Shaping a nanobody against ribosomal protein bS6

The starting design is a 120-residue nanobody that sits across the β-sheet of its target, the bacterial small ribosomal subunit protein bS6.

Target sequence: MNSYALTLVLKTDLDEKVRKELLESVTKKFEKIGKTDSAKASTVKEDLWGARDLAYPIKHQTKGWYAHYLFDADPQVAASLDKTLKIEEDILRYLLVRV

Starting design: EVQLVESGGGLVKPGGSLRLSCAASGFPMDGNAVAWFRQAPGKEREFVSAILFGDYTMYADSVKGRFTISRDNAKNSLYLQMNSLRAEDTAVYYCAAVEFGGGGRTKWYWGQGTLVTVSS

Predicted starting complex, target first:
Amino acid sequence: MNSYALTLVLKTDLDEKVRKELLESVTKKFEKIGKTDSAKASTVKEDLWGARDLAYPIKHQTKGWYAHYLFDADPQVAASLDKTLKIEEDILRYLLVRV
Amino acid sequence: EVQLVESGGGLVKPGGSLRLSCAASGFPMDGNAVAWFRQAPGKEREFVSAILFGDYTMYADSVKGRFTISRDNAKNSLYLQMNSLRAEDTAVYYCAAVEFGGGGRTKWYWGQGTLVTVSS
Repeated sequence: MNSYALTLVLKTDLDEKVRKELLESVTKKFEKIGKTDSAKASTVKEDLWGARDLAYPIKHQTKGWYAHYLFDADPQVAASLDKTLKIEEDILRYLLVRV
Repeated sequence: EVQLVESGGGLVKPGGSLRLSCAASGFPMDGNAVAWFRQAPGKEREFVSAILFGDYTMYADSVKGRFTISRDNAKNSLYLQMNSLRAEDTAVYYCAAVEFGGGGRTKWYWGQGTLVTVSS
């Protein structure tokens, strides 16, 4: 069981409902696995930073919508999450770091 | 080619201070995520501190309040001010940088490391 930080940079032109659904689909990957240990399921911390300027354009976007998560998971969960995130079109960038 | 070169390590007594530097060439630190990691003998490399997108700073719980990360974009350099050092801070400290590629892929660059020894 390791601690991770996940920063997501989403497209800013997503409808609020679509954005919430996307974020929920991502958090389900590490919330679901944490539910086999109920104490671990309660450790997810979400920090929504909202729209911010990008240092450089990504896919013609000059702004990104930022979300930050702290969570505990097994290394296999982090590897599976990484695979899922890199194919998601509405995520411009992500950074997953063991902390 | 990308190079990260750490400096500033050394021997220091408990309670003392050190300032680590990391000079980058071949890649701009501004606009990218940059970090410090450390590895004690016989242990896995562990996170110490980072500057993420939007200049958001992060610290491992073990160093909060004692370490301060900073960046000088004009010098393309990353710093770690380490205060109130403890024996458990003894490690090789690595500068790391993350370049984002298309498709959400990331590429990590690592320095050679600088040794910090905290001993009485």

All structures and binding changes here are computed, not measured in a lab. Numbering is sequential along each chain and follows no antibody scheme.

In the binder's CDR2, Phe53 rests against target Thr7 and Tyr66, Tyr56 against Trp49 and His68, and Met58 against Ala5. CDR3 covers target Arg93 to Leu95 and Val97. From the framework, Glu44 forms a salt bridge with target Arg98, and Phe47 meets Val99.

1. How is binding affected by M58L with F100Y? Positively, the prediction says. Binder residue 58 trades target Ala5 for Leu70, while the ring at 100 keeps Arg93 but leaves Tyr94 and Leu95. Leucine may suit its new hydrophobic neighbor, though this round cannot separate the mutations. Both are carried forward.

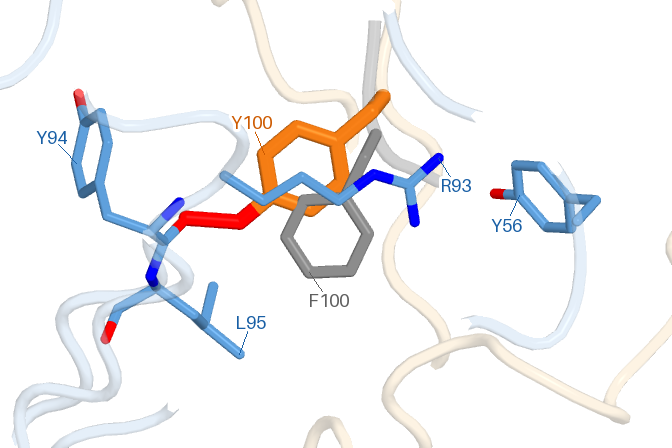
F100Y, with the old side chain gray, the new one orange, and target Tyr56, Arg93, Tyr94 and Leu95 blue. Here and below, any dashes link polar atoms that lie close in one sampled model; the text counts only contacts that most of the models share.

2. With L52I and F53N, would the binder lose grip? Yes, its predicted grip loosens. Binder Leu52 only grazes the target, but Phe53 lies against Thr7, Val9, Tyr66, Arg93 and Leu95. The variant cannot be placed reliably. A small polar asparagine probably replaces that ring poorly, although L52I may contribute. Both are dropped.

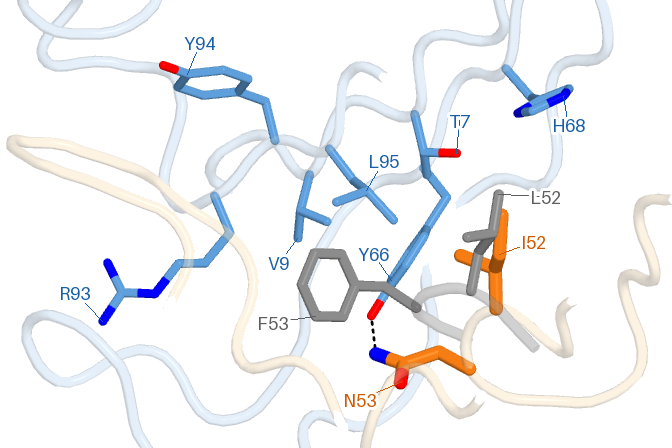
F53N and L52I near target Thr7, Val9, Tyr66, Arg93 and Leu95.

3. Is Y100W with G103D harmful or helpful? Neither, as modelled. Binder Trp100 keeps target Arg93, adds Tyr94 and hydrogen-bonds to the Leu92 backbone, while binder Tyr56 bonds to Asp47. Gly103 brushes target Lys86, but Asp103 finds no lasting partner. The added contacts bring no clear gain, so the best design so far stands.

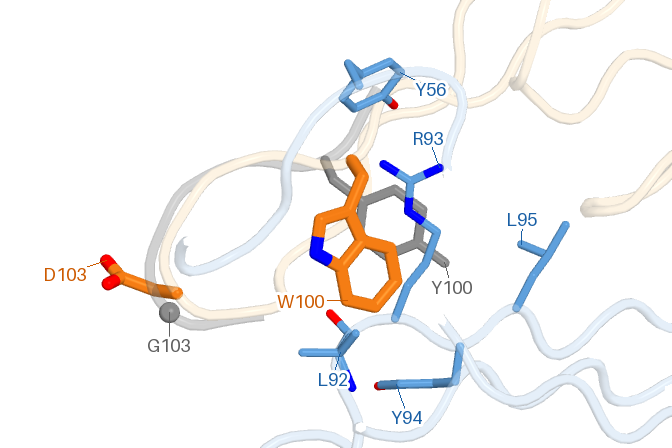
Y100W and G103D with target Leu92, Arg93, Tyr94 and Leu95.

4. Does F53P make this a weaker binder? Yes, it is predicted to be weaker. Proline removes the ring spanning target Thr7, Val9, Tyr66, Arg93 and Leu95, and no dependable binding position emerges. As with asparagine, lost aromatic surface is a likely cause, and proline may also strain CDR2. Phe53 stays.

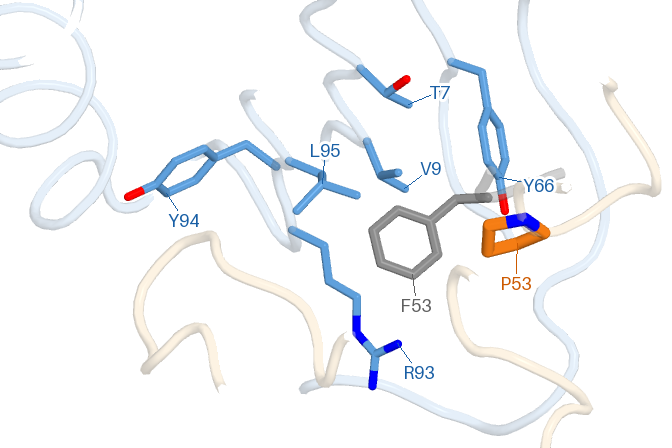
F53P laid onto the earlier design's pose, among target Thr7, Val9, Tyr66 and Arg93 to Leu95.

5. With A33M, would the complex be more or less stable? Less stable, by prediction. Ala33 in CDR1 just reaches target Leu95, and with methionine the binder's placement becomes uncertain. There may be too little room for a long side chain, and the mutation is set aside.

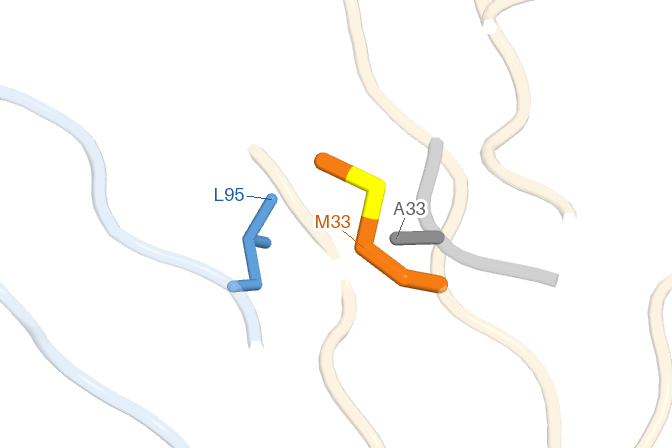
A33M beside target Leu95.

6. Does T106Q damage binding? It doesn't; predicted binding improves. Thr106 in CDR3 has no consistent partner, whereas Gln106 lies against target Tyr94 and hydrogen-bonds to its backbone. The longer side chain seems to carry a polar group to a spot threonine cannot reach. T106Q joins the best design so far.

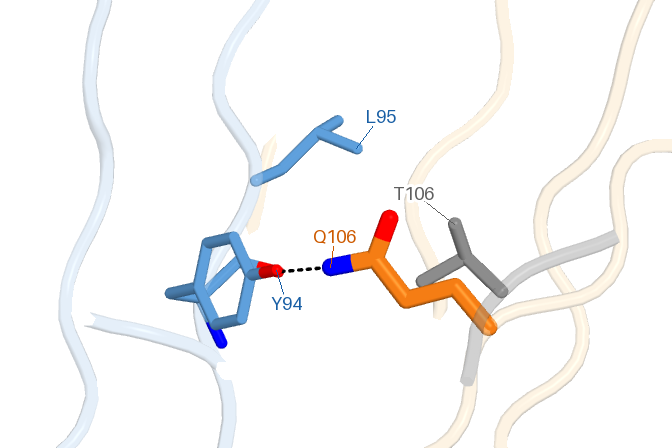
T106Q beside target Tyr94 and Leu95.

7. How does N32Y affect binding? Negatively, as computed. Asn32 in CDR1 hydrogen-bonds to target Tyr56, while Tyr32 holds on to nothing there. Binder Phe53 also loses target Arg93, and new CDR3 contacts at Tyr94 and Leu95 apparently fail to compensate. The compact amide seems the better fit and remains.

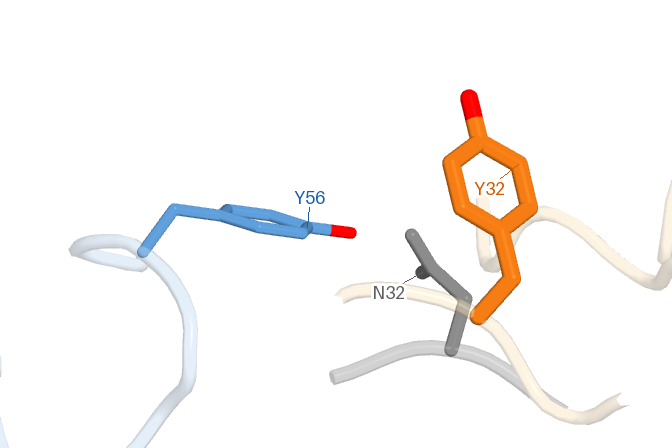
N32Y beside target Tyr56.

8. Would a D30R variant lose grip on the target? No, its modelled grip tightens. Binder Asp30 only skims target Ala55 and Tyr56. Arg30 leans on Ala55 and hydrogen-bonds to its backbone, plausibly because arginine offers the reach and donor groups that aspartate lacks. D30R is kept.

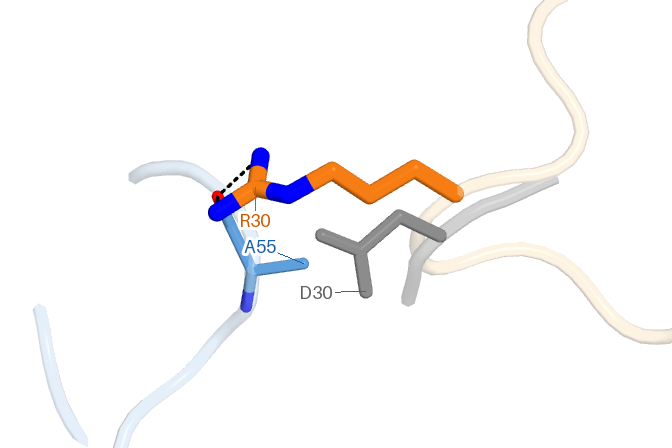
D30R beside target Ala55.

9. Is Y100F harmful or helpful? Harmful, the prediction suggests. In the best design so far, binder Tyr100 touches target Arg93 and now also hydrogen-bonds to the Tyr94 backbone. Phenylalanine keeps only Arg93, and binder Phe53 and Gln106 no longer rest against Tyr94. Since just a hydroxyl is removed, that group appears to matter. Tyr100 stays.

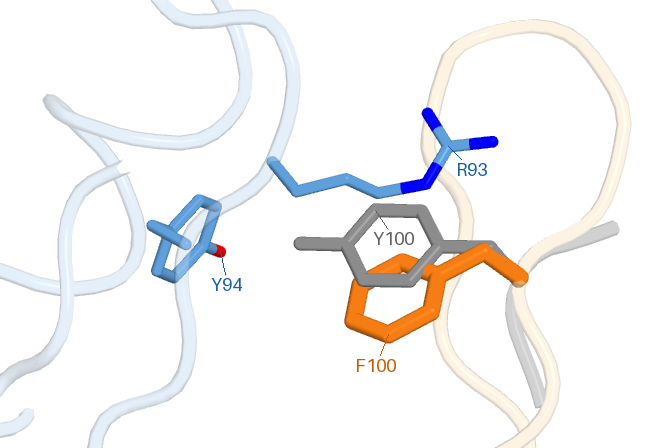
Y100F beside target Arg93 and Tyr94.

10. Does Y100L weaken the binder? Yes, binding is expected to weaken. Leucine also keeps target Arg93 without the bond to the Tyr94 backbone. Hydrophobic contact alone again seems a poor substitute, and the mutation is discarded.

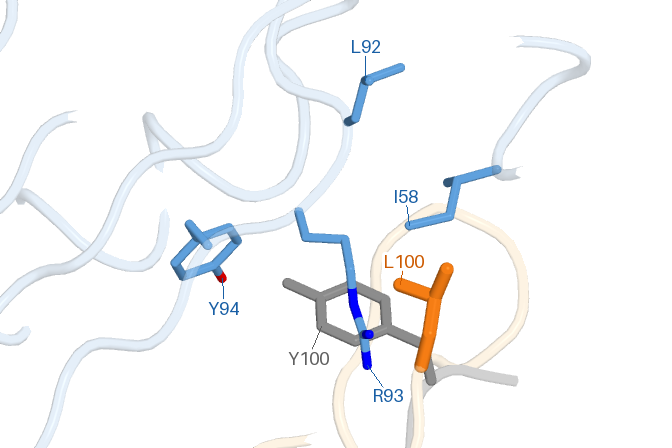
Y100L among target Ile58, Leu92, Arg93 and Tyr94.

11. Would G31D make the complex more or less stable? Far less stable, as modelled. Binder Gly31 sits lightly by target Ala55 and Tyr56. Aspartate presses against both, and neighboring Arg30 loses its bond to the Ala55 backbone. A charged side chain may crowd this junction or disturb a loop shape that glycine allows. Gly31 is retained.

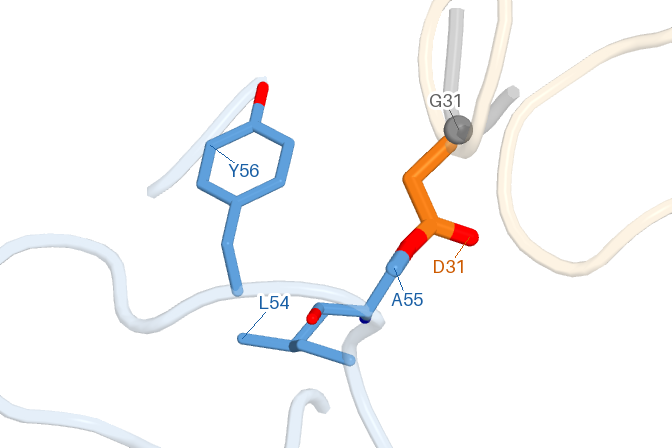
G31D beside target Leu54, Ala55 and Tyr56.

12. Does Y56P damage binding? It does; predicted binding suffers. Binder Tyr56 lies against target Trp49 and His68, while proline meets Trp49 and Tyr66. Elsewhere, binder Leu52 replaces Phe53 at Thr7, Leu58 moves from Leu70 to His68, and Val98 leaves Leu95. Losing the aromatic ring seems to reseat CDR2 less favorably, so tyrosine stays.

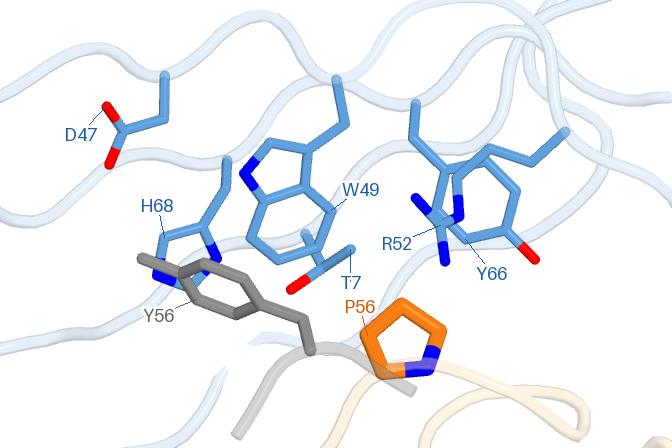
Y56P among target Thr7, Asp47, Trp49, Tyr66 and His68.

13. How is binding affected by G54S? Very negatively, in the prediction. Binder Gly54 scarcely meets target Trp49 and Tyr66, whereas serine hydrogen-bonds to Tyr66 and the Asp53 backbone. Yet binder residues 52, 53, 58 and 98 change contacts just as in round 12. The new bonds probably come at the cost of the whole loop's fit. Gly54 remains.

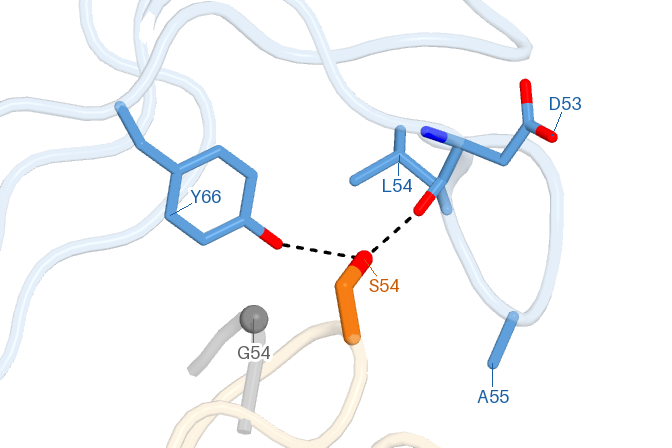
G54S beside target Asp53, Leu54, Ala55 and Tyr66.

14. With Y100W alone, would the binder lose grip? Yes, its computed grip loosens. Tryptophan covers target Arg93 and Tyr94 but lacks tyrosine's backbone bond, and binder Arg30 no longer leans on Ala55. Round 3 may differ because Tyr100 has no such bond to lose there, or because G103D comes along. Tyr100 stays.

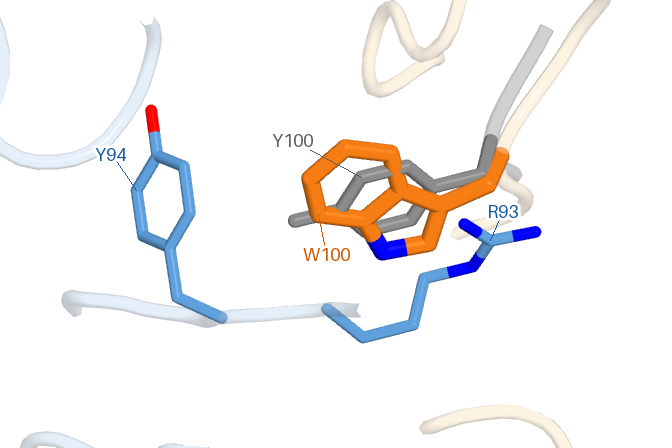
Y100W beside target Arg93 and Tyr94.

15. Is A33P harmful or helpful? Helpful, according to the prediction. Alanine's glancing touch on target Leu95 becomes a fuller contact with proline. Binder Leu52 also settles against Thr7, and binder Tyr56 meets Asp47 and hydrogen-bonds to it. The compact ring may fill a space too small for methionine while steadying CDR1. A33P is carried forward.

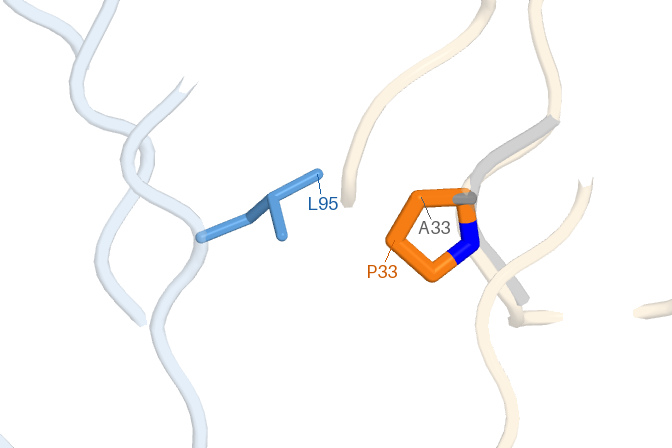
A33P beside target Leu95.

16. With Y56S and V98W, would the complex be more or less stable? It is predicted to be less stable. Binder Ser56 keeps target Trp49 but gives up Asp47 and His68, while Leu52 and Leu58 leave Thr7 and Leu70. Binder Trp98 keeps Leu95 and adds a bond to the Tyr94 backbone, and other contacts form at Leu95 and Val97. Losing tyrosine may outweigh these gains, but neither mutation is tested alone. Both are dropped.

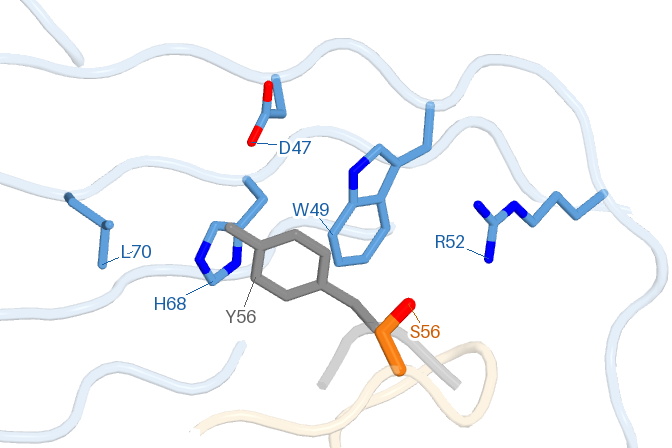
Y56S among target Asp47, Trp49, Arg52, His68 and Leu70.

The best design overall comes from round 15 and carries D30R, A33P, M58L, F100Y and T106Q. It is predicted to bind far better than the start, with a confidently modelled interface.

Final design: EVQLVESGGGLVKPGGSLRLSCAASGFPMRGNPVAWFRQAPGKEREFVSAILFGDYTLYADSVKGRFTISRDNAKNSLYLQMNSLRAEDTAVYYCAAVEYGGGGRQKWYWGQGTLVTVSS

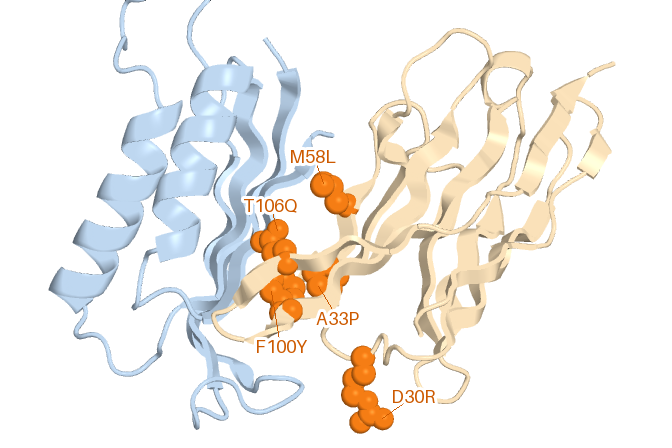
The final complex, with the target pale blue, the binder pale orange and side chains that differ from the start as orange spheres.

Against this target's sheet, the predictions favor two aromatic side chains in CDR2: Phe53 over target Thr7, Val9, Tyr66, Arg93 and Tyr94, and Tyr56 against Asp47, Trp49 and His68. Compact Pro33 suits target Leu95, which binder Val98 and Trp108 also touch. Leucines at 52 and 58 add hydrophobic contact, while framework Glu44 and Phe47, never varied, hold target Arg98 and Val99.

Around that core, they favor polar groups with the right reach: binder Arg30 to the Ala55 backbone, Asn32 to target Tyr56, and Tyr100 and Gln106 to the Tyr94 backbone. They argue against removing the CDR2 aromatics, replacing Tyr100, or placing large side chains at 32 and 33. Above all, they favor keeping glycine at 31 and 54, where the side chains tried gain local contacts yet sharply weaken predicted binding.